# Substitutions in an antibody Fv against rubredoxin

The target was rubredoxin from Pseudomonadota: MTTYMNAWQCIGCGKIEGPRPCIGICQDRQVQFVYAAEFDELQAQAQRLQQRAEELEAVLRQLAGTTPRSGEWERSYRALQERARKALATPAGEQA

The starting Fv, numbered sequentially along its heavy (H:) and light (L:) chains, was: VH: QVQLQQPGAELVKPGASVKLSCKASGYTSTVSYMHWVKQRPGRGLEWIGRIRESSGVTKYNEKFKSKATLTVDKPSSTAYMQLSSLTSEDSAVYYCARMDVTIRTSELYWGQGTTLTVSS VL: QAVVTQESALTTSPGETVTLTCRSSTGDLIDLYQVNWVQEKPDHLFTGLIGGNGKRMPGVPARFSGSLIGDKAALTITGAQTEDEAIYFCALWDFTDWVFGGGTKLTVL

Co-folded model of the target and the binder:
């Protein structure tokens, strides 16, 4: 879970200060940021999801691009089905 | 009409890093991968890894995971491979090979290769 | 991972038909979508020859064709010419990775 943190930024010089507003004559605006470690974790998660999507896409592209020889359609279907099963794998969760 | 441009040669010292480039021009596919391949005499072709241009997602041959880092710069259509901690074993010809994928086919286009020499 | 096996060398003569084969150790090929053929000529000149599903790459002469013969991918050169003397690699795509065969050296005498 990403936690947004509030901070105050001076409008004039751009200095970012902690969660307390400025006391004085300078003007501040409220900004939000996240910790770098939390951002990095979300970035890693997004990359894993993208990689997963590309793995599934590869199976779909093979299915869409396959032109079996005459008499090989059943064999081709079964081979592509097995590849799809492996690509969807949670191996323990795929038991009939 | 896909064309891949690689520098012809690079000379580097052991222990350094080098960043090899591969600039693509011509046909643009919605699905393209840039593959990198190493060739040494008597060793055949070794697949290093690939990167998908649209996402930057990489996959590496396990042998090269600690050696190579693949990146792309989409605005310039240029792929890069950085090789770190160079040794004489890294002296080779390195090819980029672009795979364009369509519904009906896959097409593999080759660069001319960069000869990397690691020597003091 | 898969091992891709090709003949190490073949010899033919101009005008003859020659067939190069490519077999995966992990099983039979079911189609040509995964199969690419690459030609290496002297000075490490690599040229894509046959793309997925037997598509001839631009500029490749019609004498080159890709097919599936039994459980193997095949590259057939119908009417070989002296300039066809080269090394021919089979490249199999397993959805993410390429696996290259060791190459077949074709000699045309």
């Amino acid at each position: 879970m990403t936690t947004y943190m509030n901070a105050w930024q001076c409008i004039g010089c751009g200095k970012i200060e902690g969660p307390r507003p400025c006391i004085g004559i300078c003007q501040d605006r409220q900004v939000q940021f996240v910790y770098a470690a939390e951002f990095d974790e979300l970035q890693a998660q997004a990359q894993r999801l993208q990689q997963r999507a590309e793995e599934l896409e590869a199976v779909l592209r093979q299915l869409a691009g396959t032109t079996p020889r005459s008499g090989e359609w059943e064999r081709s279907y079964r081979a592509l089905q097995e590849r799809a099963r492996k690509a969807l794998a949670t191996p323990a969760g795929e038991q009939a | 009409q896909v064309q891949l441009q690689q520098p012809g040669a690079e000379l580097v010292k052991p222990g350094a890093s080098v960043k090899l480039s591969c600039k693509a021009s011509g046909y643009t596919s919605t699905v393209s991968y840039m593959h990198w391949v190493k060739q040494r005499p008597g060793r055949g072709l070794e697949w290093i890894g690939r990167i998908r241009e649209s996402s930057g997602v990489t996959k590496y041959n396990e042998k090269f995971k600690s050696k190579a880092t693949l990146t792309v710069d989409k605005p310039s259509s240029t792929a890069y491979m950085q090789l770190s901690s160079l040794t004489s074993e890294d002296s080779a010809v390195y090819y980029c090979a672009r795979m364009d994928v369509t519904i009906r086919t896959s097409e593999l286009y080759w660069g001319q290769g960069t000869t990397l020499t690691v020597s003091s | 991972q898969a091992v891709v096996t090709q003949e190490s060398a073949l010899t033919t003569s101009p005008g003859e038909t020659v067939t190069l084969t490519c077999r995966s150790s992990t099983g039979d090929l079911i189609d040509l979508y995964q199969v690419n053929w690459v030609q290496e000529k002297p000075d490490h000149l690599f040229t894509g020859l046959i793309g997925g599903n037997g598509k001839r790459m631009p500029g490749v002469p019609a004498r080159f064709s890709g097919s599936l013969i039994g459980d193997k991918a095949a590259l057939t050169i119908t009417g070989a010419q002296t300039e066809d003397e080269a090394i021919y690699f089979c490249a199999l795509w397993d959805f993410t990775d390429w696996v290259f065969g060791g190459g077949t050296k074709l000699t045309v005498l």

All structures and effects were computed rather than measured, each outcome coming from a comparison of predicted interfaces.

## Design 1

Changing L:isoleucine 30 to asparagine was likely a setback against the starting baseline. In CDR-L1, L:Ile30 had only grazed Ser76 (target residues carry no prefix). The variant could not be placed reliably, and so slight a contact did not explain the result.

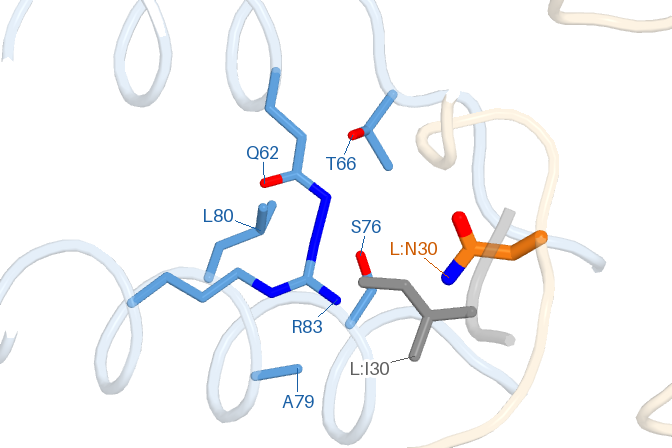
L:Ile30 (gray) to asparagine (orange), overlaid on the baseline pose, with target residues in blue, including Gln62, Thr66 and Ser76. In every panel, a dashed line is a polar contact in that particular model; some don't hold up in repeat predictions, and the text doesn't count them.

## Design 2

Changing H:arginine 52 to asparagine and L:tyrosine 33 to glutamate was predicted to weaken binding. H:Arg52, in CDR-H2, had formed salt bridges with Glu54 and Glu57, despite lying near Arg61, while L:Tyr33 had packed against Gly65. No dependable pose emerged. Losing either the charge or the ring could have been responsible.

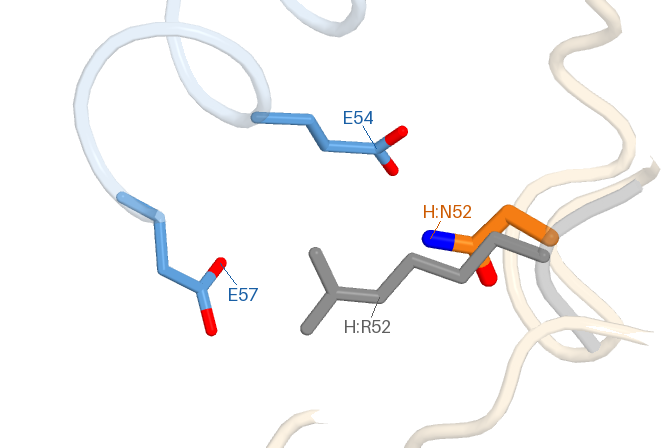
H:Arg52 to asparagine, overlaid on the baseline pose, with Glu54 and Glu57.

## Design 3

The mutant with H:arginine 52 to tyrosine and H:glycine 56 to aspartate was expected to bind less avidly than the baseline. Its position was uncertain. Tyrosine cannot form salt bridges, and aspartate added negative charge to a loop facing glutamates, although H:Gly56 had made no steady contact. Neither substitution was tested alone.

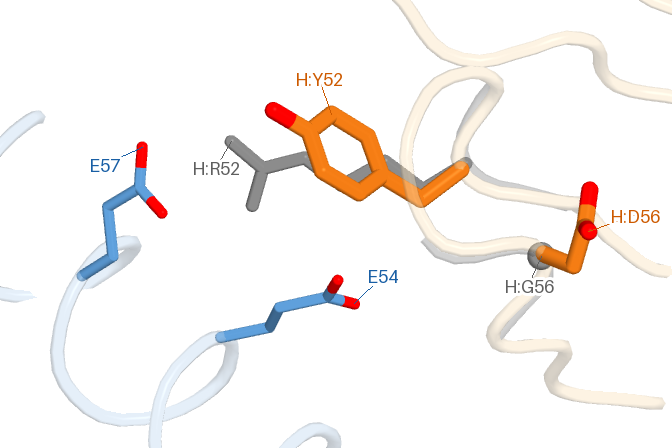
H:Arg52 to tyrosine and H:Gly56 to aspartate, overlaid on the baseline pose, with Glu54 and Glu57.

## Design 4

Changing L:phenylalanine 95 to glycine was computed to be unfavorable for binding. This CDR-L3 ring had rested against the helical residues Ala58, Gln62 and Arg83. The variant had no well-defined pose, plausibly because glycine left nothing to cover that surface.

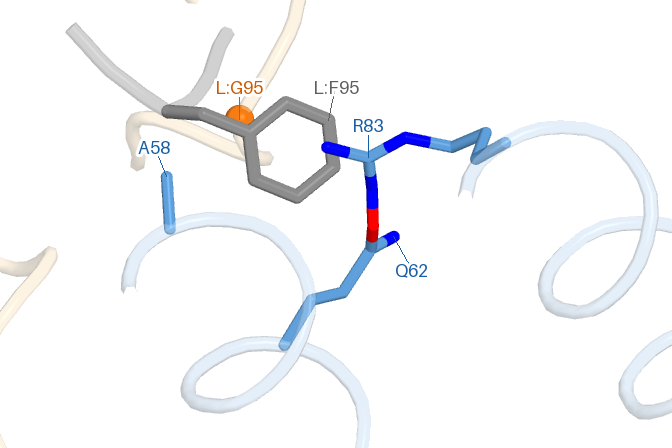
L:Phe95 to glycine, with Ala58, Gln62 and Arg83.

## Design 5

The variant with H:threonine 102 to leucine and L:phenylalanine 95 to tyrosine looked, in prediction, like a worse binder than the baseline. H:Thr102, in CDR-H3, had only brushed Arg61, and the new contacts were unresolved. Either the bulkier leucine or a hydroxyl on the packed ring may have fitted poorly.

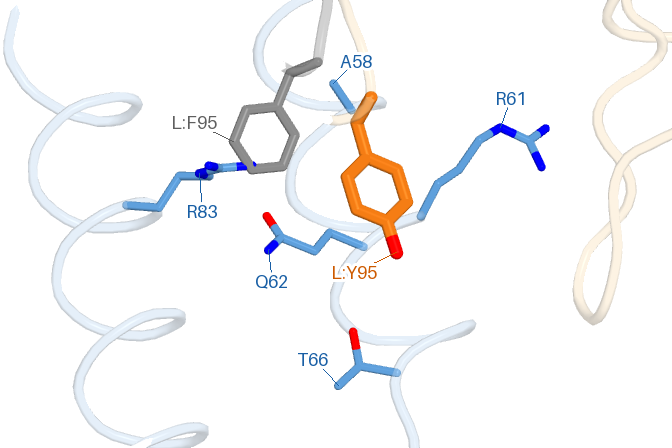
L:Phe95 to tyrosine, with Ala58, Arg61, Gln62, Thr66 and Arg83.

## Design 6

With H:serine 55 to leucine and L:aspartate 31 to glutamate, the complex was predicted to form more readily. H:Leu55, in CDR-H2, lost the serine's hydrogen bond to Glu54 and most of its contact with Gln50. In CDR-L1, L:Glu31 still packed against Thr66 but shifted its hydrogen bond from that residue to Ser76, perhaps through its longer reach.

Elsewhere, the L:Gly27 backbone gained a hydrogen bond to Arg75, and H:Val31 stopped packing against Arg61. Credit could not be divided between the substitutions, and both entered the baseline.

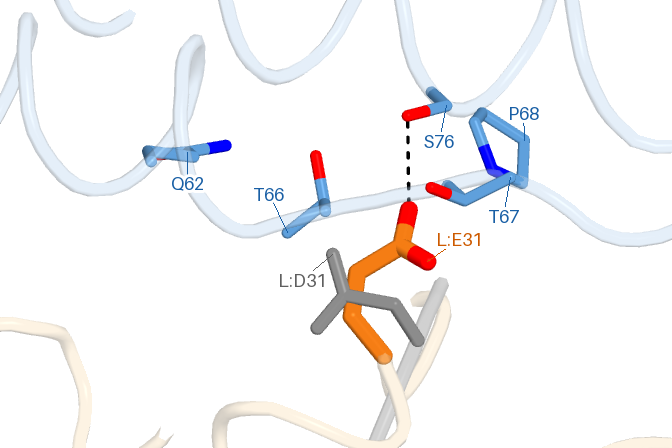
L:Asp31 to glutamate, with Gln62, Thr66, Thr67, Pro68 and Ser76.

## Design 7

Changing H:isoleucine 103 to threonine and L:asparagine 53 to serine was likely a setback. H:Ile103, in CDR-H3, had lightly touched Ala64 and Gly65, and L:Asn53, in CDR-L2, had hydrogen-bonded to the Gly65 backbone. Both replacements were shorter and may have fallen out of reach, but the pose was too uncertain to tell.

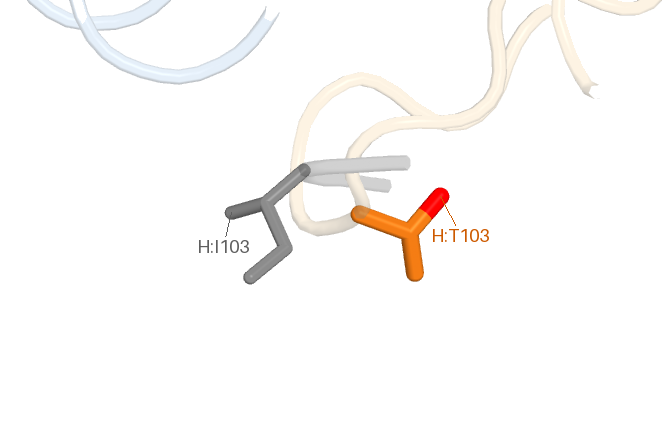
H:Ile103 to threonine, overlaid on the baseline pose, with no target residue close enough to draw.

## Design 8

Changing L:leucine 29 to valine was predicted to weaken binding greatly. L:Leu29, in CDR-L1, had packed along a helix against Glu72, Arg75 and Ser76. The variant found no reliable placement, suggesting that this baseline depended on contacts the shorter valine could not maintain.

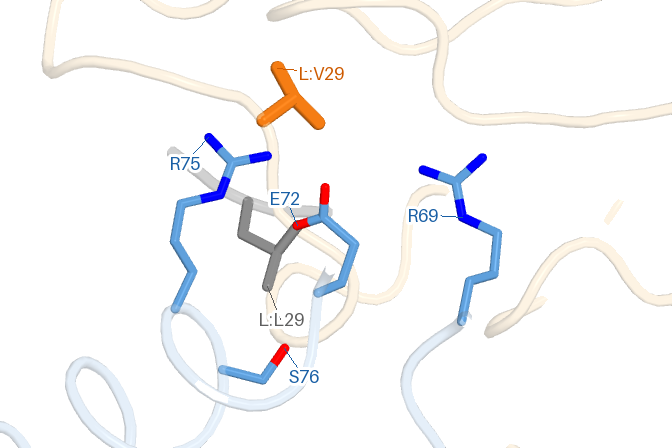
L:Leu29 to valine, with Arg69, Glu72, Arg75 and Ser76.

## Design 9

The H:arginine 50 to lysine mutant was expected to bind less avidly than the baseline. Both side chains formed a salt bridge from CDR-H2 to Glu54, so the contacts did not explain the difference. Arginine's broader guanidinium group may have offered better geometry.

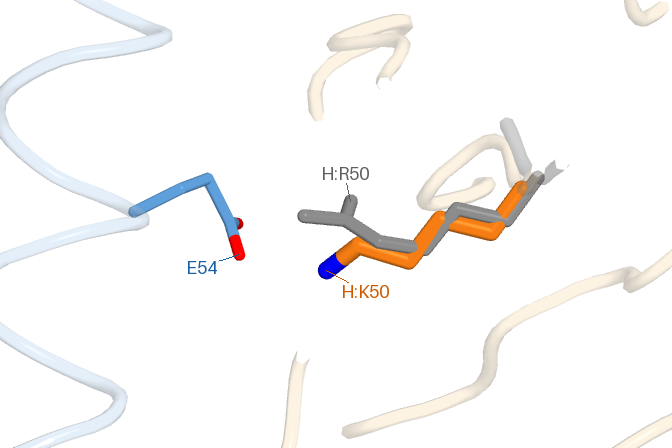
H:Arg50 to lysine, with Glu54.

## Design 10

Changing L:isoleucine 30 to serine was computed to be unfavorable for binding. Here L:Ile30 had only skimmed Arg69, and the variant's pose was indeterminate. Together with the asparagine result, this suggested that the hydrophobic side chain supported the shape of CDR-L1.

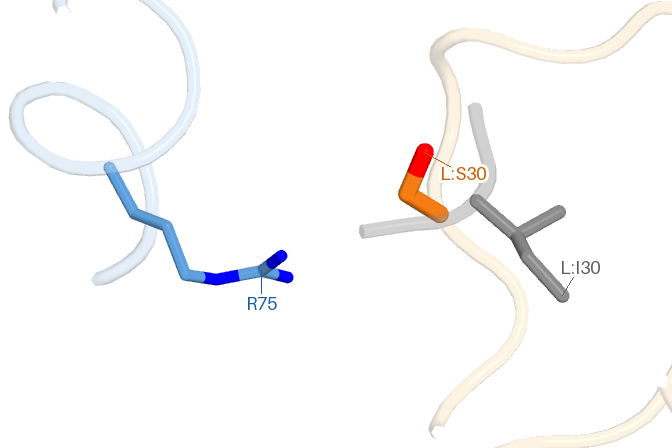
L:Ile30 to serine, with Arg75.

## Design 11

The H:valine 57 to glutamine variant was modelled as a worse binder than the baseline. H:Val57, in CDR-H2, had nestled against Gln50, Gln51 and Glu54, and no clear pose survived its replacement. Even polar residues have nonpolar methylene groups, which a compact valine probably covered better than a flexible amide.

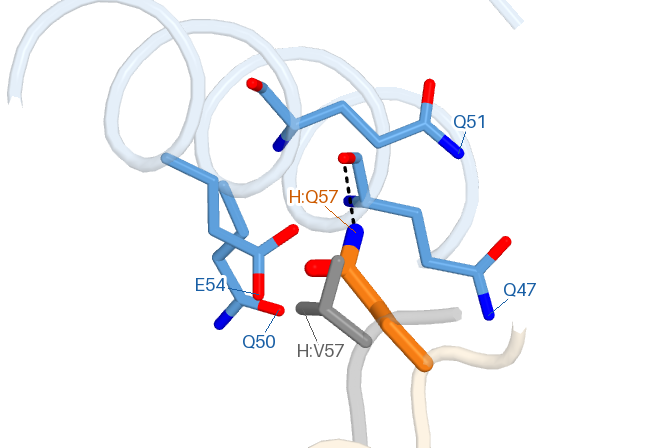
H:Val57 to glutamine, with Gln47, Gln50, Gln51 and Glu54.

## Design 12

With L:isoleucine 30 to aspartate and L:threonine 96 to serine, the complex was predicted to form far less readily. L:Ile30 had grazed Arg69, and L:Thr96, in CDR-L3, had grazed Ala58 and Arg83. The variant could not be positioned with confidence. Another polar replacement for L:Ile30 fitted the earlier pattern, though the serine may have contributed.

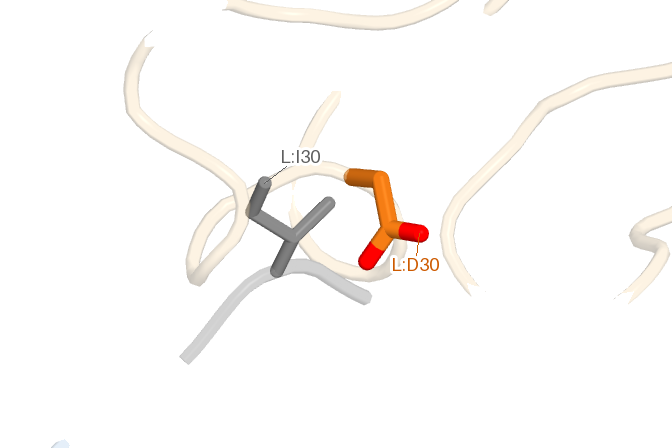
L:Ile30 to aspartate, with no target residue close enough to draw.

## Design 13

Changing H:arginine 104 to aspartate was likely an improvement. Neither side chain made steady target contact from this CDR-H3 position, and L:Phe95 lost its packing against Arg83, so contacts did not explain the gain. The charge reversal may have eased long-range repulsion from the target's arginines. It was carried into the baseline.

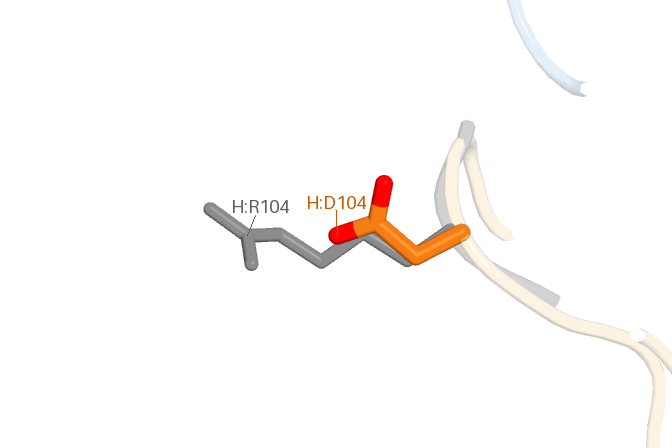
H:Arg104 to aspartate, with no target residue close enough to draw.

## Design 14

Changing L:leucine 29 to methionine was predicted to weaken binding sharply. Methionine kept the leucine's packing against Arg75 and Ser76 and added Glu72, while L:Phe95 regained Arg83. These wider contacts gave no explanation for the loss; an unbranched, flexible side chain may have held the loop less firmly.

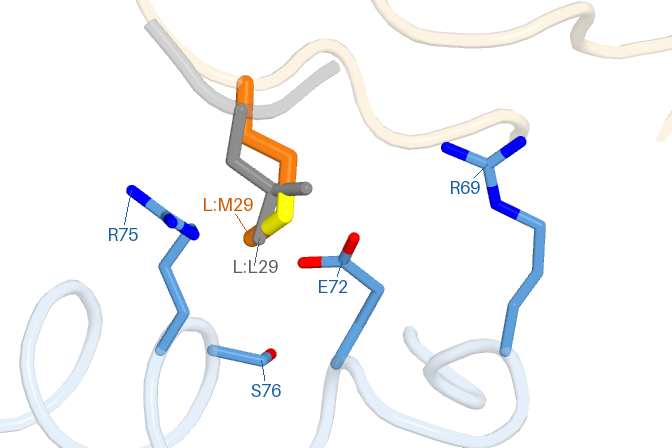
L:Leu29 to methionine, with Arg69, Glu72, Arg75 and Ser76.

## Design 15

The mutant with L:glutamate 31 to aspartate and L:tryptophan 98 to leucine was expected to bind far more avidly than the baseline. L:Glu31 had contacted Thr66 and Ser76. The restored aspartate instead packed against Pro68, Arg69 and Glu72, forming both a salt bridge with Arg69 and a hydrogen bond to its backbone. L:Leu32 gained packing against Ser76, while L:Asn53 lost its bond to Gly65.

Neither L:Trp98 nor L:Leu98, in CDR-L3, steadily touched the target. Yet the starting aspartate had not engaged Arg69, so the smaller leucine, or the earlier substitutions, may have let CDR-L1 settle differently. Both substitutions joined the baseline, their separate effects unknown.

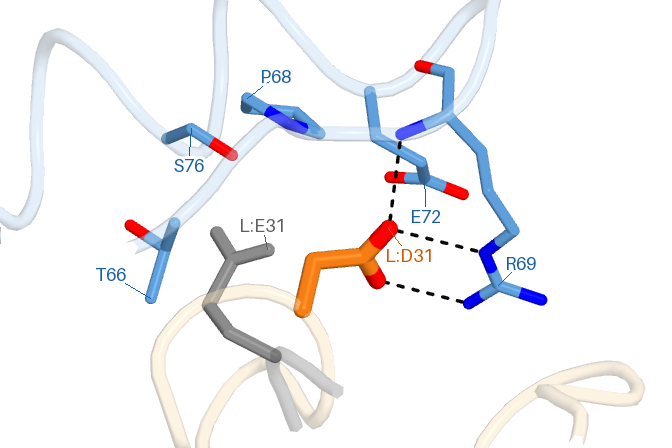
L:Glu31 to aspartate, with Thr66, Pro68, Arg69, Glu72 and Ser76.

## Design 16

Changing L:leucine 29 to valine was computed to be roughly neutral for binding, and the baseline was retained. Valine kept Arg75 but lost Glu72 and Ser76. L:Leu32 gained packing against Gln62, and L:Asp31 came near the like-charged Glu72. The same substitution had been very costly in design 8; the new grip on Arg69 perhaps made the loop less dependent on leucine.

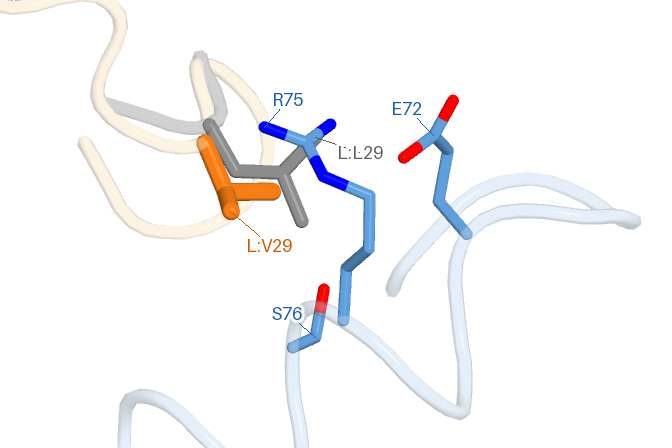
L:Leu29 to valine, with Glu72, Arg75 and Ser76.

## What the predictions favored

Design 15 was the best overall: VH: QVQLQQPGAELVKPGASVKLSCKASGYTSTVSYMHWVKQRPGRGLEWIGRIRESLGVTKYNEKFKSKATLTVDKPSSTAYMQLSSLTSEDSAVYYCARMDVTIDTSELYWGQGTTLTVSS VL: QAVVTQESALTTSPGETVTLTCRSSTGDLIDLYQVNWVQEKPDHLFTGLIGGNGKRMPGVPARFSGSLIGDKAALTITGAQTEDEAIYFCALWDFTDLVFGGGTKLTVL

It differed from the start by H:Leu55, H:Asp104 and L:Leu98. It was predicted to bind far better, although its modelled interface was only moderately certain.

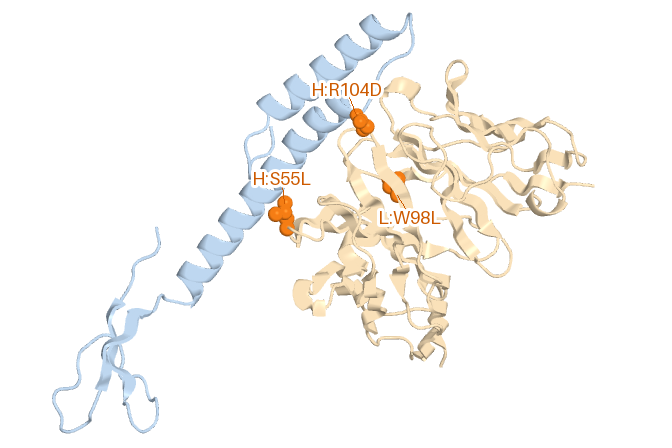
The final complex, with the target pale blue, the binder pale orange and side chains differing from the start as orange spheres.

At the target's acidic helical patch, the predictions favored arginine at H:52 against Glu54 and Glu57, with a compact hydrophobic H:Val57 beside it. H:Arg50 was preferred to lysine, although its salt bridge was absent from the final model, where H:Tyr33 hydrogen-bonded to Glu54.

On the light chain, they favored aromatic L:Phe95 across Ala58, Arg61, Gln62 and Thr66, and branched L:Leu29 along Glu72, Arg75 and Ser76. Short, acidic L:Asp31 engaged Arg69 in the target's loop, in a design that also carried L:Leu98. Away from close contact, hydrophobic L:Ile30 and acidic H:Asp104 were preferred.

The changes to avoid were polar residues at L:30, glutamine at H:57, glycine at L:95 and methionine at L:29, where valine was tolerated only in the final background. Replacing H:Arg52 also fared poorly, though it was never tested alone.